Stepwise substitutions in a nanobody against a UTRA domain-containing protein

The target is a UTRA domain-containing protein from Streptomyces.

Target sequence: MTAGEPVLRRSRVYRDEHTHAVISHSTSWIPASFAEQLPELVMGKRLSGGTSIDVITRHTGRPVAQRFSSMWARITTPADAGTLEIPEDARAAVIVLTVRVVDTNGMTIEYGVDVGGPGSRWAKEESVG

Starting nanobody, the first reference, numbered sequentially from its first residue: QVQLVESGGGLVQAGASLRLSCAASGSTTFWTTDEMGWYRQAPGKQRELVAAIIFGDGDTNYADSVKGRFTISRDRAKNMVYLQMNSLKPEDTAVYYCNFNREGPFGSINSWGQGTQVTVSS

A model of the two together, with the target as the first chain:
């Protein structure tokens, strides 16, 4: 995002269906103009089989050109108690992921920060061929 | 990651009913924000959404062409999703695909079943 531009902030909590424990807490920012043009981004439901990025890029006609990602670990602090629903004095390792998504015009269309709850993991399956 | 197996397709006459089933399995746990649904594709046409359901709150979404005739439901204990298709029309003829979608951090999932043919004769 360019500094000073209006943005829409979205927060989500992802939970295990059975235990309801927090899997991760996600915050993302998108340009506010998309909120007016694409109400589905602000309705709170995703009933399409697509992603927020898919919706935006289809609307603009501009594919994603670059993604800038970082991932690191840290120990929880009392500030995590509310967002991860853990004891205030918990000291557990969590994973943080940030992603900035840029389209072919150089416009940042989404920036996200995700904090995985304790015990969460990143996993990837690749075909080698 | 998530394996999907459809069943229940077949050949029926217009006005009949069918019930499609989709079993979800795999090495992942399911999230309250996970979504399953049915898409269909007729020859020469693009794949289109038919119905979807969100795991946690059970909110549903239907294509306009099937509202009032089709009902999606989920058996949480069995990890099964069903599509009850009533008052079938020849226009409903298509391959129906089960879809599992998770948009989220640390690994998004978009999985498809093999498809099951539904043919509605006039």
């Amino acid at each position: 995002m360019t500094a000073g531009e209006p943005v829409l902030r979205r927060s989500r909590v992802y939970r295990d269906e059975h235990t309801h424990a927090v899997i991760s807490h996600s915050t993302s920012w998108i340009p506010a103009s998309f909120a007016e043009q694409l109400p589905e981004l602000v309705m709170g439901k995703r009933l399409s089989g697509g992603t927020s990025i898919d919706v935006i890029t289809r609307h603009t006609g501009r594919p994603v050109a670059q993604r800038f990602s970082s991932m690191w670990a840290r120990i929880t602090t009392p500030a995590d108690a509310g967002t991860l629903e853990i004891p205030e004095d918990a000291r557990a390792a969590v994973i943080v992921l940030t992603v900035r998504v840029v389209d072919t015009n150089g416009m940042t269309i989404e920036y996200g920060v995700d904090v995985g709850g304790p015990g969460s993991r990143w996993a990837k399956e690749e075909s080698v061929g | 990651q998530v394996q999907l197996v459809e069943s229940g397709g077949g050949l029926v006459q217009a006005g009949a009913s069918l019930r499609l089933s989709c079993a979800a399995s795999g090495s992942t746990t399911f999230w309250t924000t996970d979504e399953m649904g049915w898409y269909r594709q007729a020859p020469g046409k693009q794949r289109e959404l038919v119905a979807a359901i969100i795991f946690g709150d059970g909110d549903t979404n239907y294509a306009d062409s099937v509202k009032g005739r089709f009902t999606i439901s989920r058996d949480r204990a069995k990890n099964m999703v069903y599509l009850q298709m009533n008052s079938l029309k020849p226009e409903d003829t298509a391959v129906y695909y089960c879809n599992f979608n998770r948009e989220g951090p640390f690994g998004s999932i978009n999985s498809w079943g093999q498809g099951t043919q539904v043919t509605v004769s006039s």

The complex structures and the binding outcomes below are all computed, not measured: each effect on binding is judged from a predicted structure and how favorable its interface appears.

1. Change: F106->Y. Predicted effect on the binder's hold on the target: neither tighter nor looser. Binder residue 106 is in CDR3. In the reference, F106 sits in a largely greasy pocket of the target, against I95, L97 and W122, with S24, M71, D114 and G116 around it. Y106 keeps only L97 and W122, and nearby E103 loses its H-bond to S52, though not its bond to that residue's backbone. Tyrosine is still a large aromatic, which may be why the loss of contact costs so little. The reference stays as it was.

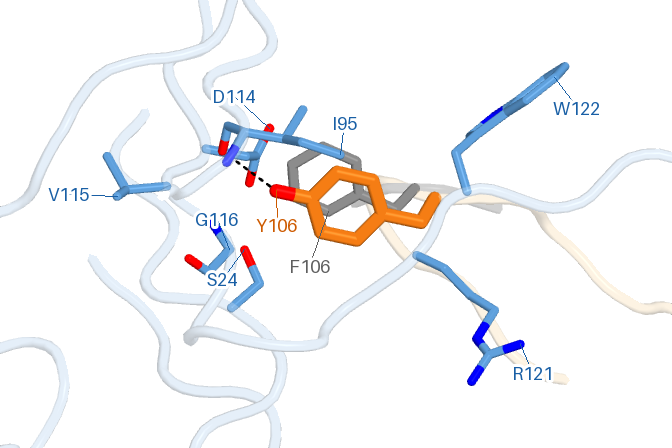
F106->Y in close-up, with the old side chain in gray, the new one in orange and target residues including S24, I95, D114 and W122 in blue. The close-ups each come from a single predicted structure, whose polar contacts are dashed; only those that persist from model to model count as bonds in the text.

2. Following W31->R, T32->D and D59->R, this mutant is predicted to bind the target more weakly. The first two positions are in CDR1, the third in CDR2. W31 lies against Y14 and I23 of the target; R31 keeps only Y14. T32 shares a backbone-to-backbone H-bond with R15, and D32 merely rests against R15. D59 forms a salt bridge with K45, while R59 finds no lasting partner. Putting a positive charge where K45 had a negative partner probably hurts, but the whole pose also shifts, so the loss cannot be pinned on one substitution. The reference is unchanged.

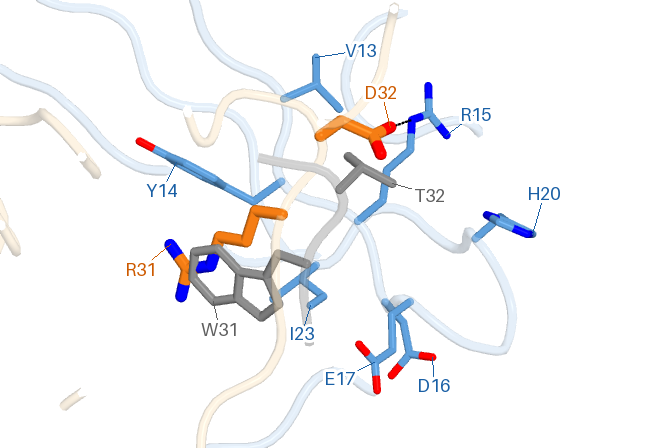
T32->D and W31->R in close-up, with target residues including Y14, R15, E17 and I23.

3. The T33->I plus F106->W change is predicted to hurt binding. T33, in CDR1, touches Y14 of the target, and F106 fills the pocket around L97 and W122. With both replaced, the model no longer settles on a trustworthy placement of the binder, so the new contacts cannot be read. Tryptophan is bulkier than phenylalanine and may overfill the pocket, but isoleucine arrived at the same time and could share the blame. The reference stays in place.

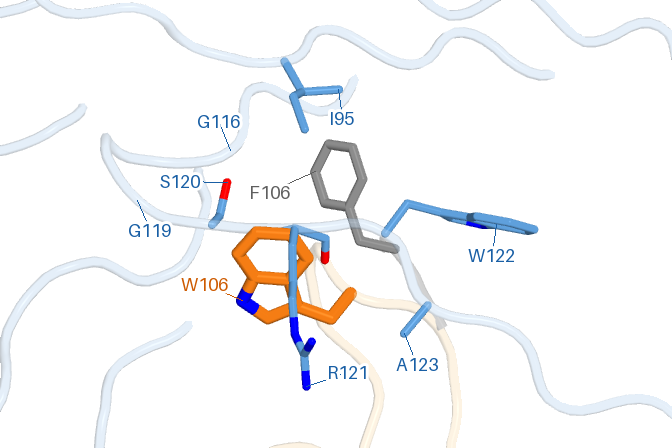
F106->W in close-up, with the mutant laid onto the reference pose and target residues including I95, G116, R121 and W122.

4. Computed D59->A with E103->K vs. the reference; predicted outcome flat for binding. D59 in CDR2 gives up its salt bridge with K45, and A59 has no steady contact. E103 in CDR3 makes a salt bridge with R46, H-bonds to S52 and a backbone H-bond to Y14; K103 does little more than graze Y14. The lost contacts would suggest a weaker mutant, and nothing in the new ones explains why the prediction holds level. Neither substitution is carried forward.

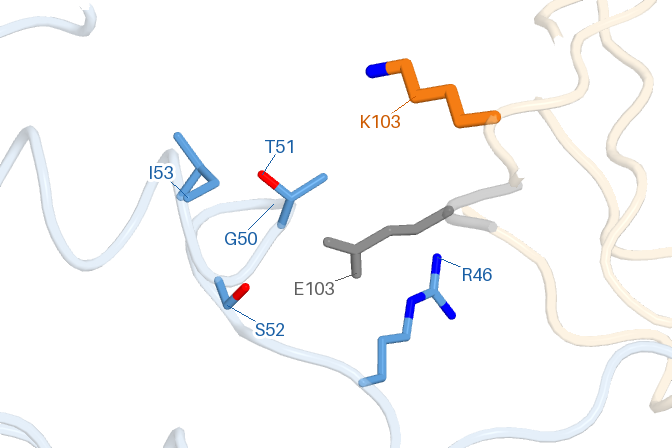
E103->K in close-up, with target residues including R46, T51 and S52.

5. Change: A52->G, N61->F and S108->K. Predicted effect on the binder's hold on the target: tighter. In CDR2, A52 and N61 both rest against L47 of the target; G52 lets go, while F61 lies against R46. In CDR3, S108 had no steady contact, but K108 forms a salt bridge with E110, an H-bond to S52 and contacts with T51 and I53, despite sitting near the like charge of R10. Nearby, N101 gains an H-bond to the backbone of G50. The new charge pairing with E110 is a likely contributor, though the three substitutions were not separated. All three are carried forward in the new reference.

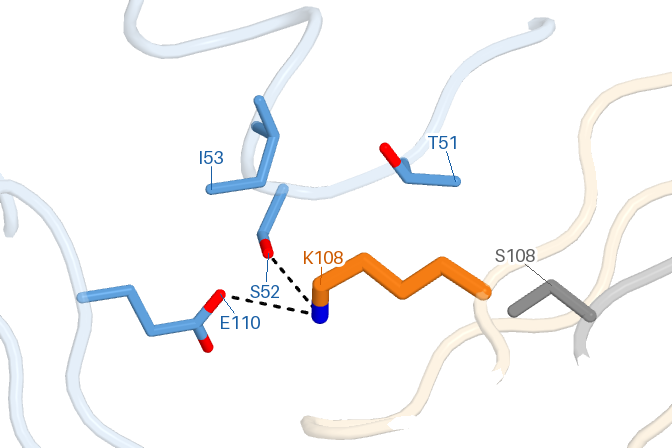
S108->K in close-up, with target residues T51, S52, I53 and E110.

6. Following E103->D and N110->S, this mutant is predicted to bind the target more weakly. Both positions are in CDR3. In the current reference, E103 pairs with R10 in a salt bridge and H-bonds to S52; D103 only rests against T51. N110 H-bonds to D54 and to the backbone of G49, and S110 replaces neither bond. Aspartate carries the same charge on a shorter side chain, so it may not reach as far. The pose shifts as well, and the two substitutions cannot be told apart. The reference stays as it was.

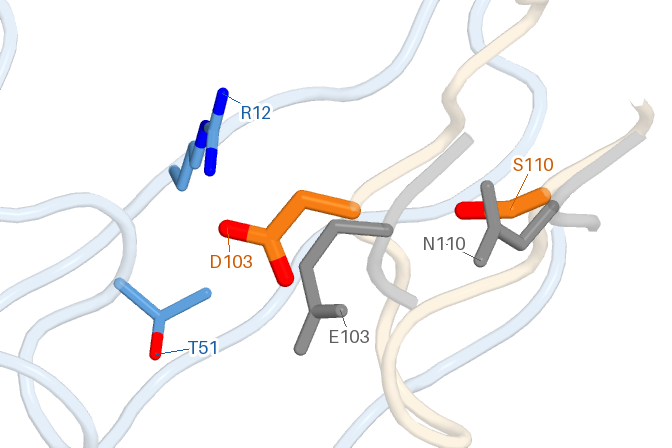
E103->D and N110->S in close-up, with the reference binder laid onto the new pose and target residues R12 and T51.

7. The T32->P change is predicted to hurt binding, and by a large margin. T32 in CDR1 is joined to R15 of the target by a backbone-to-backbone H-bond. With P32, the model finds no reliable arrangement of the complex, so whether any of that contact survives is unknown. Proline's rigid ring restricts the backbone, and this may upset the loop shape that the bond depends on. As the only substitution here, it accounts for the whole predicted loss. The reference keeps T32.

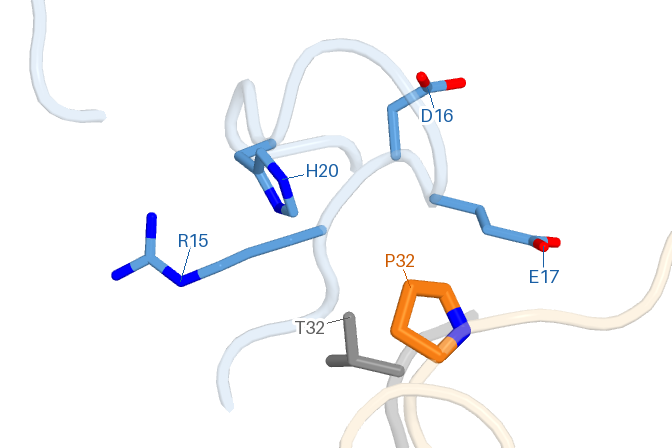
T32->P in close-up, with target residues R15, D16, E17 and H20.

8. Computed T32->S with F61->Y vs. the reference; predicted outcome negative for binding. S32 keeps the backbone-to-backbone H-bond with R15. In CDR2, F61 rests against R46 of the target, whereas Y61 lies against K45. Elsewhere, Y39 gains an H-bond to the backbone of R46, but E103 loses its salt bridge with R10. That lost charge pairing may matter most, although neither substitution touches it directly and their effects cannot be separated. The reference stays as it was.

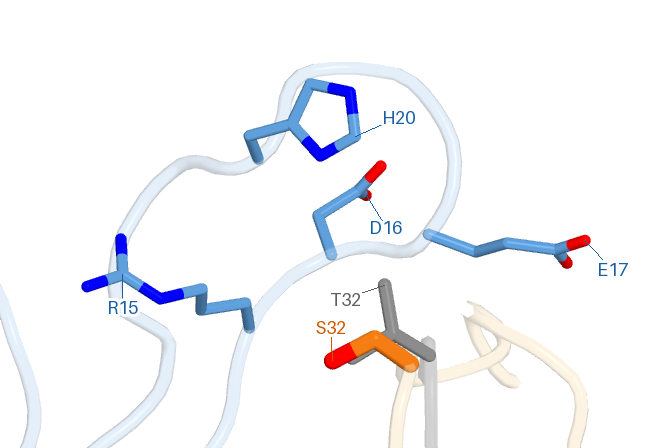
T32->S in close-up, with target residues R15, D16, E17 and H20.

9. Change: F55->L and P105->G. Predicted effect on the binder's hold on the target: tighter. In CDR2, F55 rests against E17 of the target, and L55 only brushes it. In CDR3, P105 lies against D114, while G105 has just light contact with Y14, S26 and D114. F30 now lies against E17 as well. Direct contacts at the two changed positions shrink, so they do not explain the gain; glycine's flexibility might let CDR3 settle better, but this is a guess. Both substitutions join the reference.

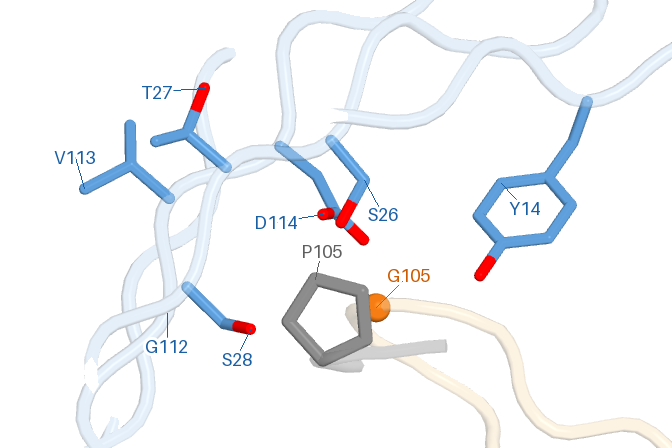
P105->G in close-up, with target residues including Y14, S26, V113 and D114.

10. Following F30->R, this mutant is predicted to bind the target as strongly as before. F30 in CDR1 shares a backbone-to-backbone H-bond with E17 and lies against that residue. R30 does both as well. A positive side chain beside the acidic E17 might be expected to help, but no salt bridge appears in the model, which fits the level outcome. The reference keeps F30.

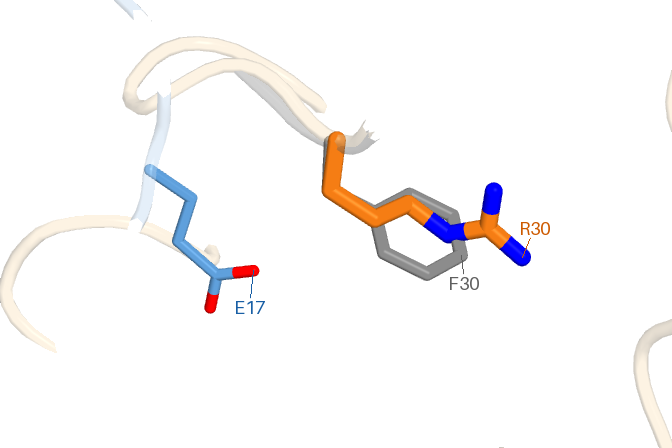
F30->R in close-up, with target residue E17.

11. The F30->K, N99->S and E103->N change is predicted to hurt binding severely. K30 keeps the backbone H-bond with E17 but no longer lies against it. N99 in CDR3 only skims G49, and S99 has no steady contact. E103 gives up its salt bridge with R10 and its H-bonds to S52, leaving N103 resting against T51. Asparagine has no charge to offer R10, a plausible part of the loss. The pose also shifts, and E35 trades its hold on L47 for a salt bridge with R46, so no single substitution can be blamed. The reference is unchanged.

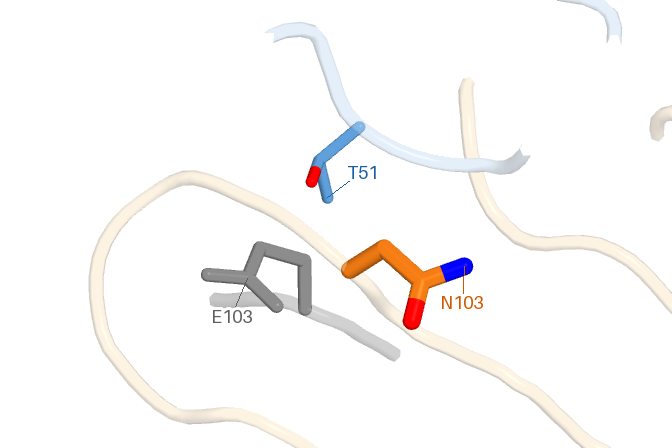
E103->N in close-up, with the reference binder laid onto the new pose and target residue T51.

12. Computed E35->K with F61->V vs. the reference; predicted outcome strongly negative for binding. E35 in CDR1 H-bonds through its side chain to the backbone of L47 and lies against R46 and L47 of the target. K35 bonds to the backbone of R46 instead, with its positive charge close to the like charge of R46. In CDR2, V61 still rests against L47, as F61 did. Repulsion between K35 and R46 is the likelier cause, though the pairing leaves some doubt. The reference keeps E35 and F61.

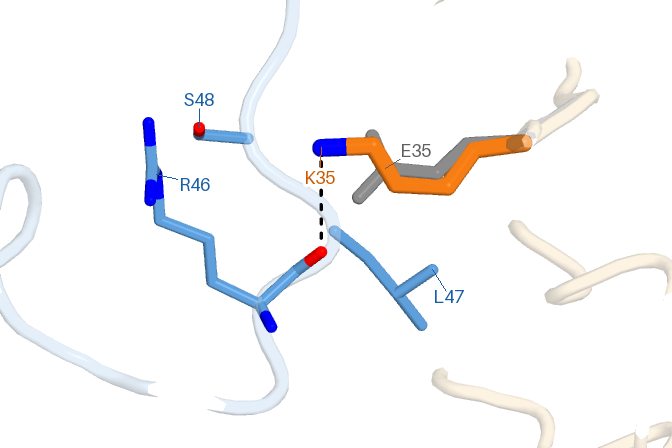
E35->K in close-up, with target residues R46, L47 and S48.

13. Change: E35->Q, G52->N and G104->A. Predicted effect on the binder's hold on the target: looser. Q35 still lies against R46 but loses the H-bond to the backbone of L47. N52 gains an H-bond to R46, where G52 had hardly any contact. In CDR3, G104 makes a backbone H-bond to Y14; A104 rests against Y14 without that bond. Glutamine is neutral, so it cannot offer the negative charge that suits a site beside R46. That may contribute, but the three substitutions were made together. The reference stays as it was.

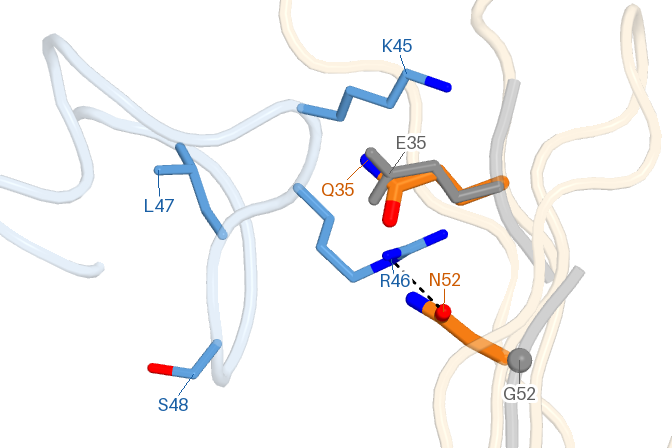
E35->Q and G52->N in close-up, with target residues K45, R46, L47 and S48.

14. Following E103->H, this mutant is predicted to bind the target more weakly. E103 forms a salt bridge with R10 and H-bonds to S52, even though the like charge of E110 is close by. H103 reaches L47 and T51 and bonds to S52 through its backbone, but the salt bridge is gone. Histidine lacks the negative charge that draws R10, which probably explains the loss. This is the only substitution in the mutant, so the predicted cost belongs to it. The reference keeps E103.

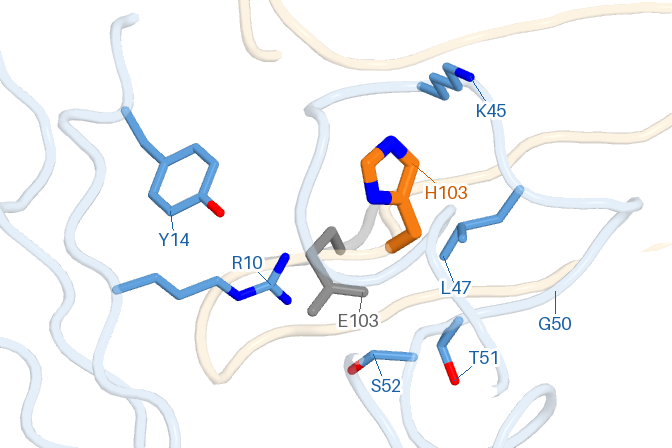
E103->H in close-up, with target residues including R10, L47, T51 and S52.

15. The T33->S plus F106->I change is predicted to be neutral for binding. T33 makes only light contact with Y14, and S33 is much the same, grazing R12 and Y14. F106 lies against L97, D114 and W122; I106 keeps L97 and D114, adds V99 and G112, and leaves W122. Both retain a backbone H-bond to D114. Isoleucine is also greasy, so it may suit the pocket nearly as well. The reference does not change.

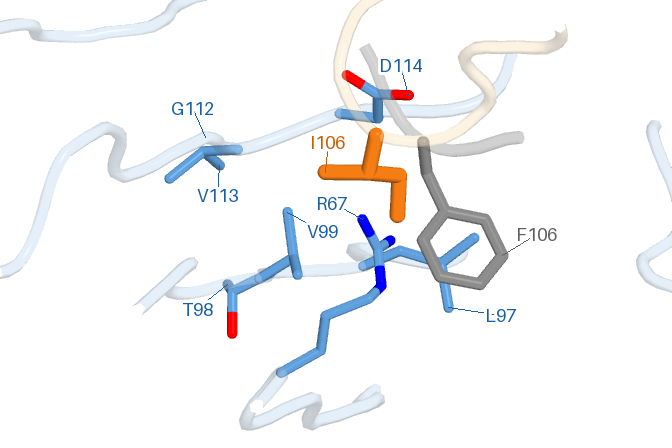
F106->I in close-up, with target residues including L97, V99, G112 and D114.

16. Computed T32->V with L55->I and G105->D vs. the reference; predicted outcome strongly negative for binding. V32 keeps the backbone-to-backbone H-bond with R15 but loses touch with H20. I55 rests more firmly against E17 than L55 did. D105 lies against L97 and D114, which places two negative charges close together. That repulsion is a reasonable suspect, and E103 also loses its salt bridge with R10, but the three substitutions are not separated. The reference stays in place.

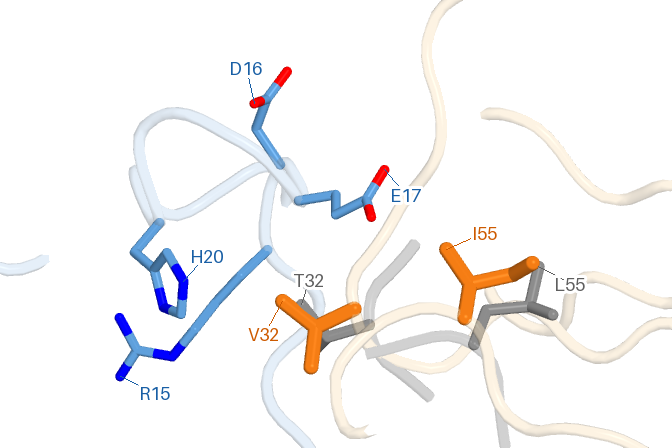
T32->V and L55->I in close-up, with target residues R15, D16, E17 and H20.

17. Change: W31->Y. Predicted effect on the binder's hold on the target: tighter. W31 in CDR1 lies against Y14 and I23 of the target, and Y31 keeps both neighbors. The difference shows in CDR3, where F106 now also reaches I23 and S24. Tyrosine is smaller than tryptophan, which may leave F106 room to settle there. With nothing else altered, the predicted gain belongs to this substitution, which is carried forward.

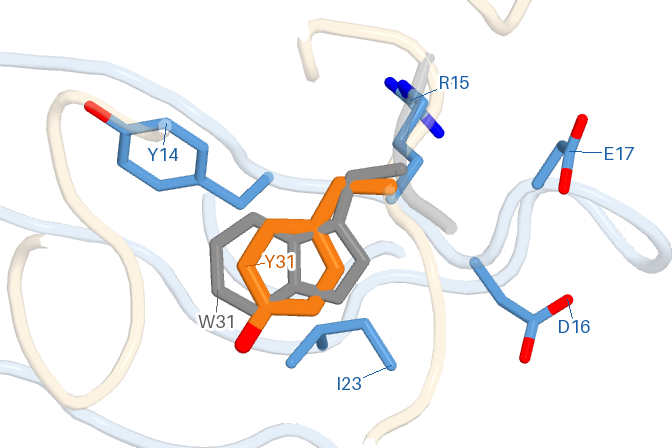
W31->Y in close-up, with target residues including Y14, R15, E17 and I23.

The last reference is the best design overall, predicted to bind far more strongly than the starting nanobody. It carries W31->Y, A52->G, F55->L, N61->F, P105->G and S108->K.

Final design: QVQLVESGGGLVQAGASLRLSCAASGSTTFYTTDEMGWYRQAPGKQRELVAGIILGDGDTFYADSVKGRFTISRDRAKNMVYLQMNSLKPEDTAVYYCNFNREGGFGKINSWGQGTQVTVSS

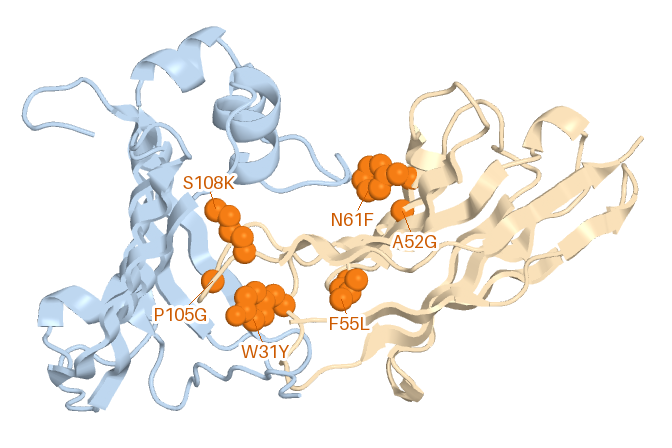
The whole final complex, with the target in pale blue, the binder in pale orange and the side chains that differ from the start as orange spheres.

What this target wants from a binder, so far as the predictions go, is a greasy anchor surrounded by well-matched charges. The anchor is position 106, which lies in the pocket lined by I95, L97 and W122. Phenylalanine fits there; tyrosine is tolerated, as is isoleucine alongside T33->S. Tryptophan is doubtful, having been tried only together with T33->I. Position 31 favors an aromatic side chain against Y14 and I23, with tyrosine ahead of tryptophan.

Charge matters around the anchor. Position 103 favors glutamate, which pairs with R10 in the final design. Histidine alone weakens the prediction; aspartate and asparagine appeared only in weaker combinations, and lysine was tolerated only in the earlier pose, together with D59->A. Lysine at 108 pairs with E110, and arrived in a favorable trio. Glutamate at 35 suits the stretch at R46 and L47, while lysine and glutamine there both came in losing groups. R74 and R76 form salt bridges with E17 and were never varied, so keeping them is the cautious choice.

Backbone contacts need care too. Threonine at 32 is favored beside R15, and proline is the clearest thing to avoid. Serine, valine and aspartate also fell in weaker mutants, but always with other substitutions. Position 30 accepts phenylalanine or arginine equally. Glycine at 105 came with a gain shared with F55->L, and an acid there, near D114, looks risky. N110, which bonds to D54 and the backbone of G49, is probably worth keeping, though its only replacement was tested alongside E103->D.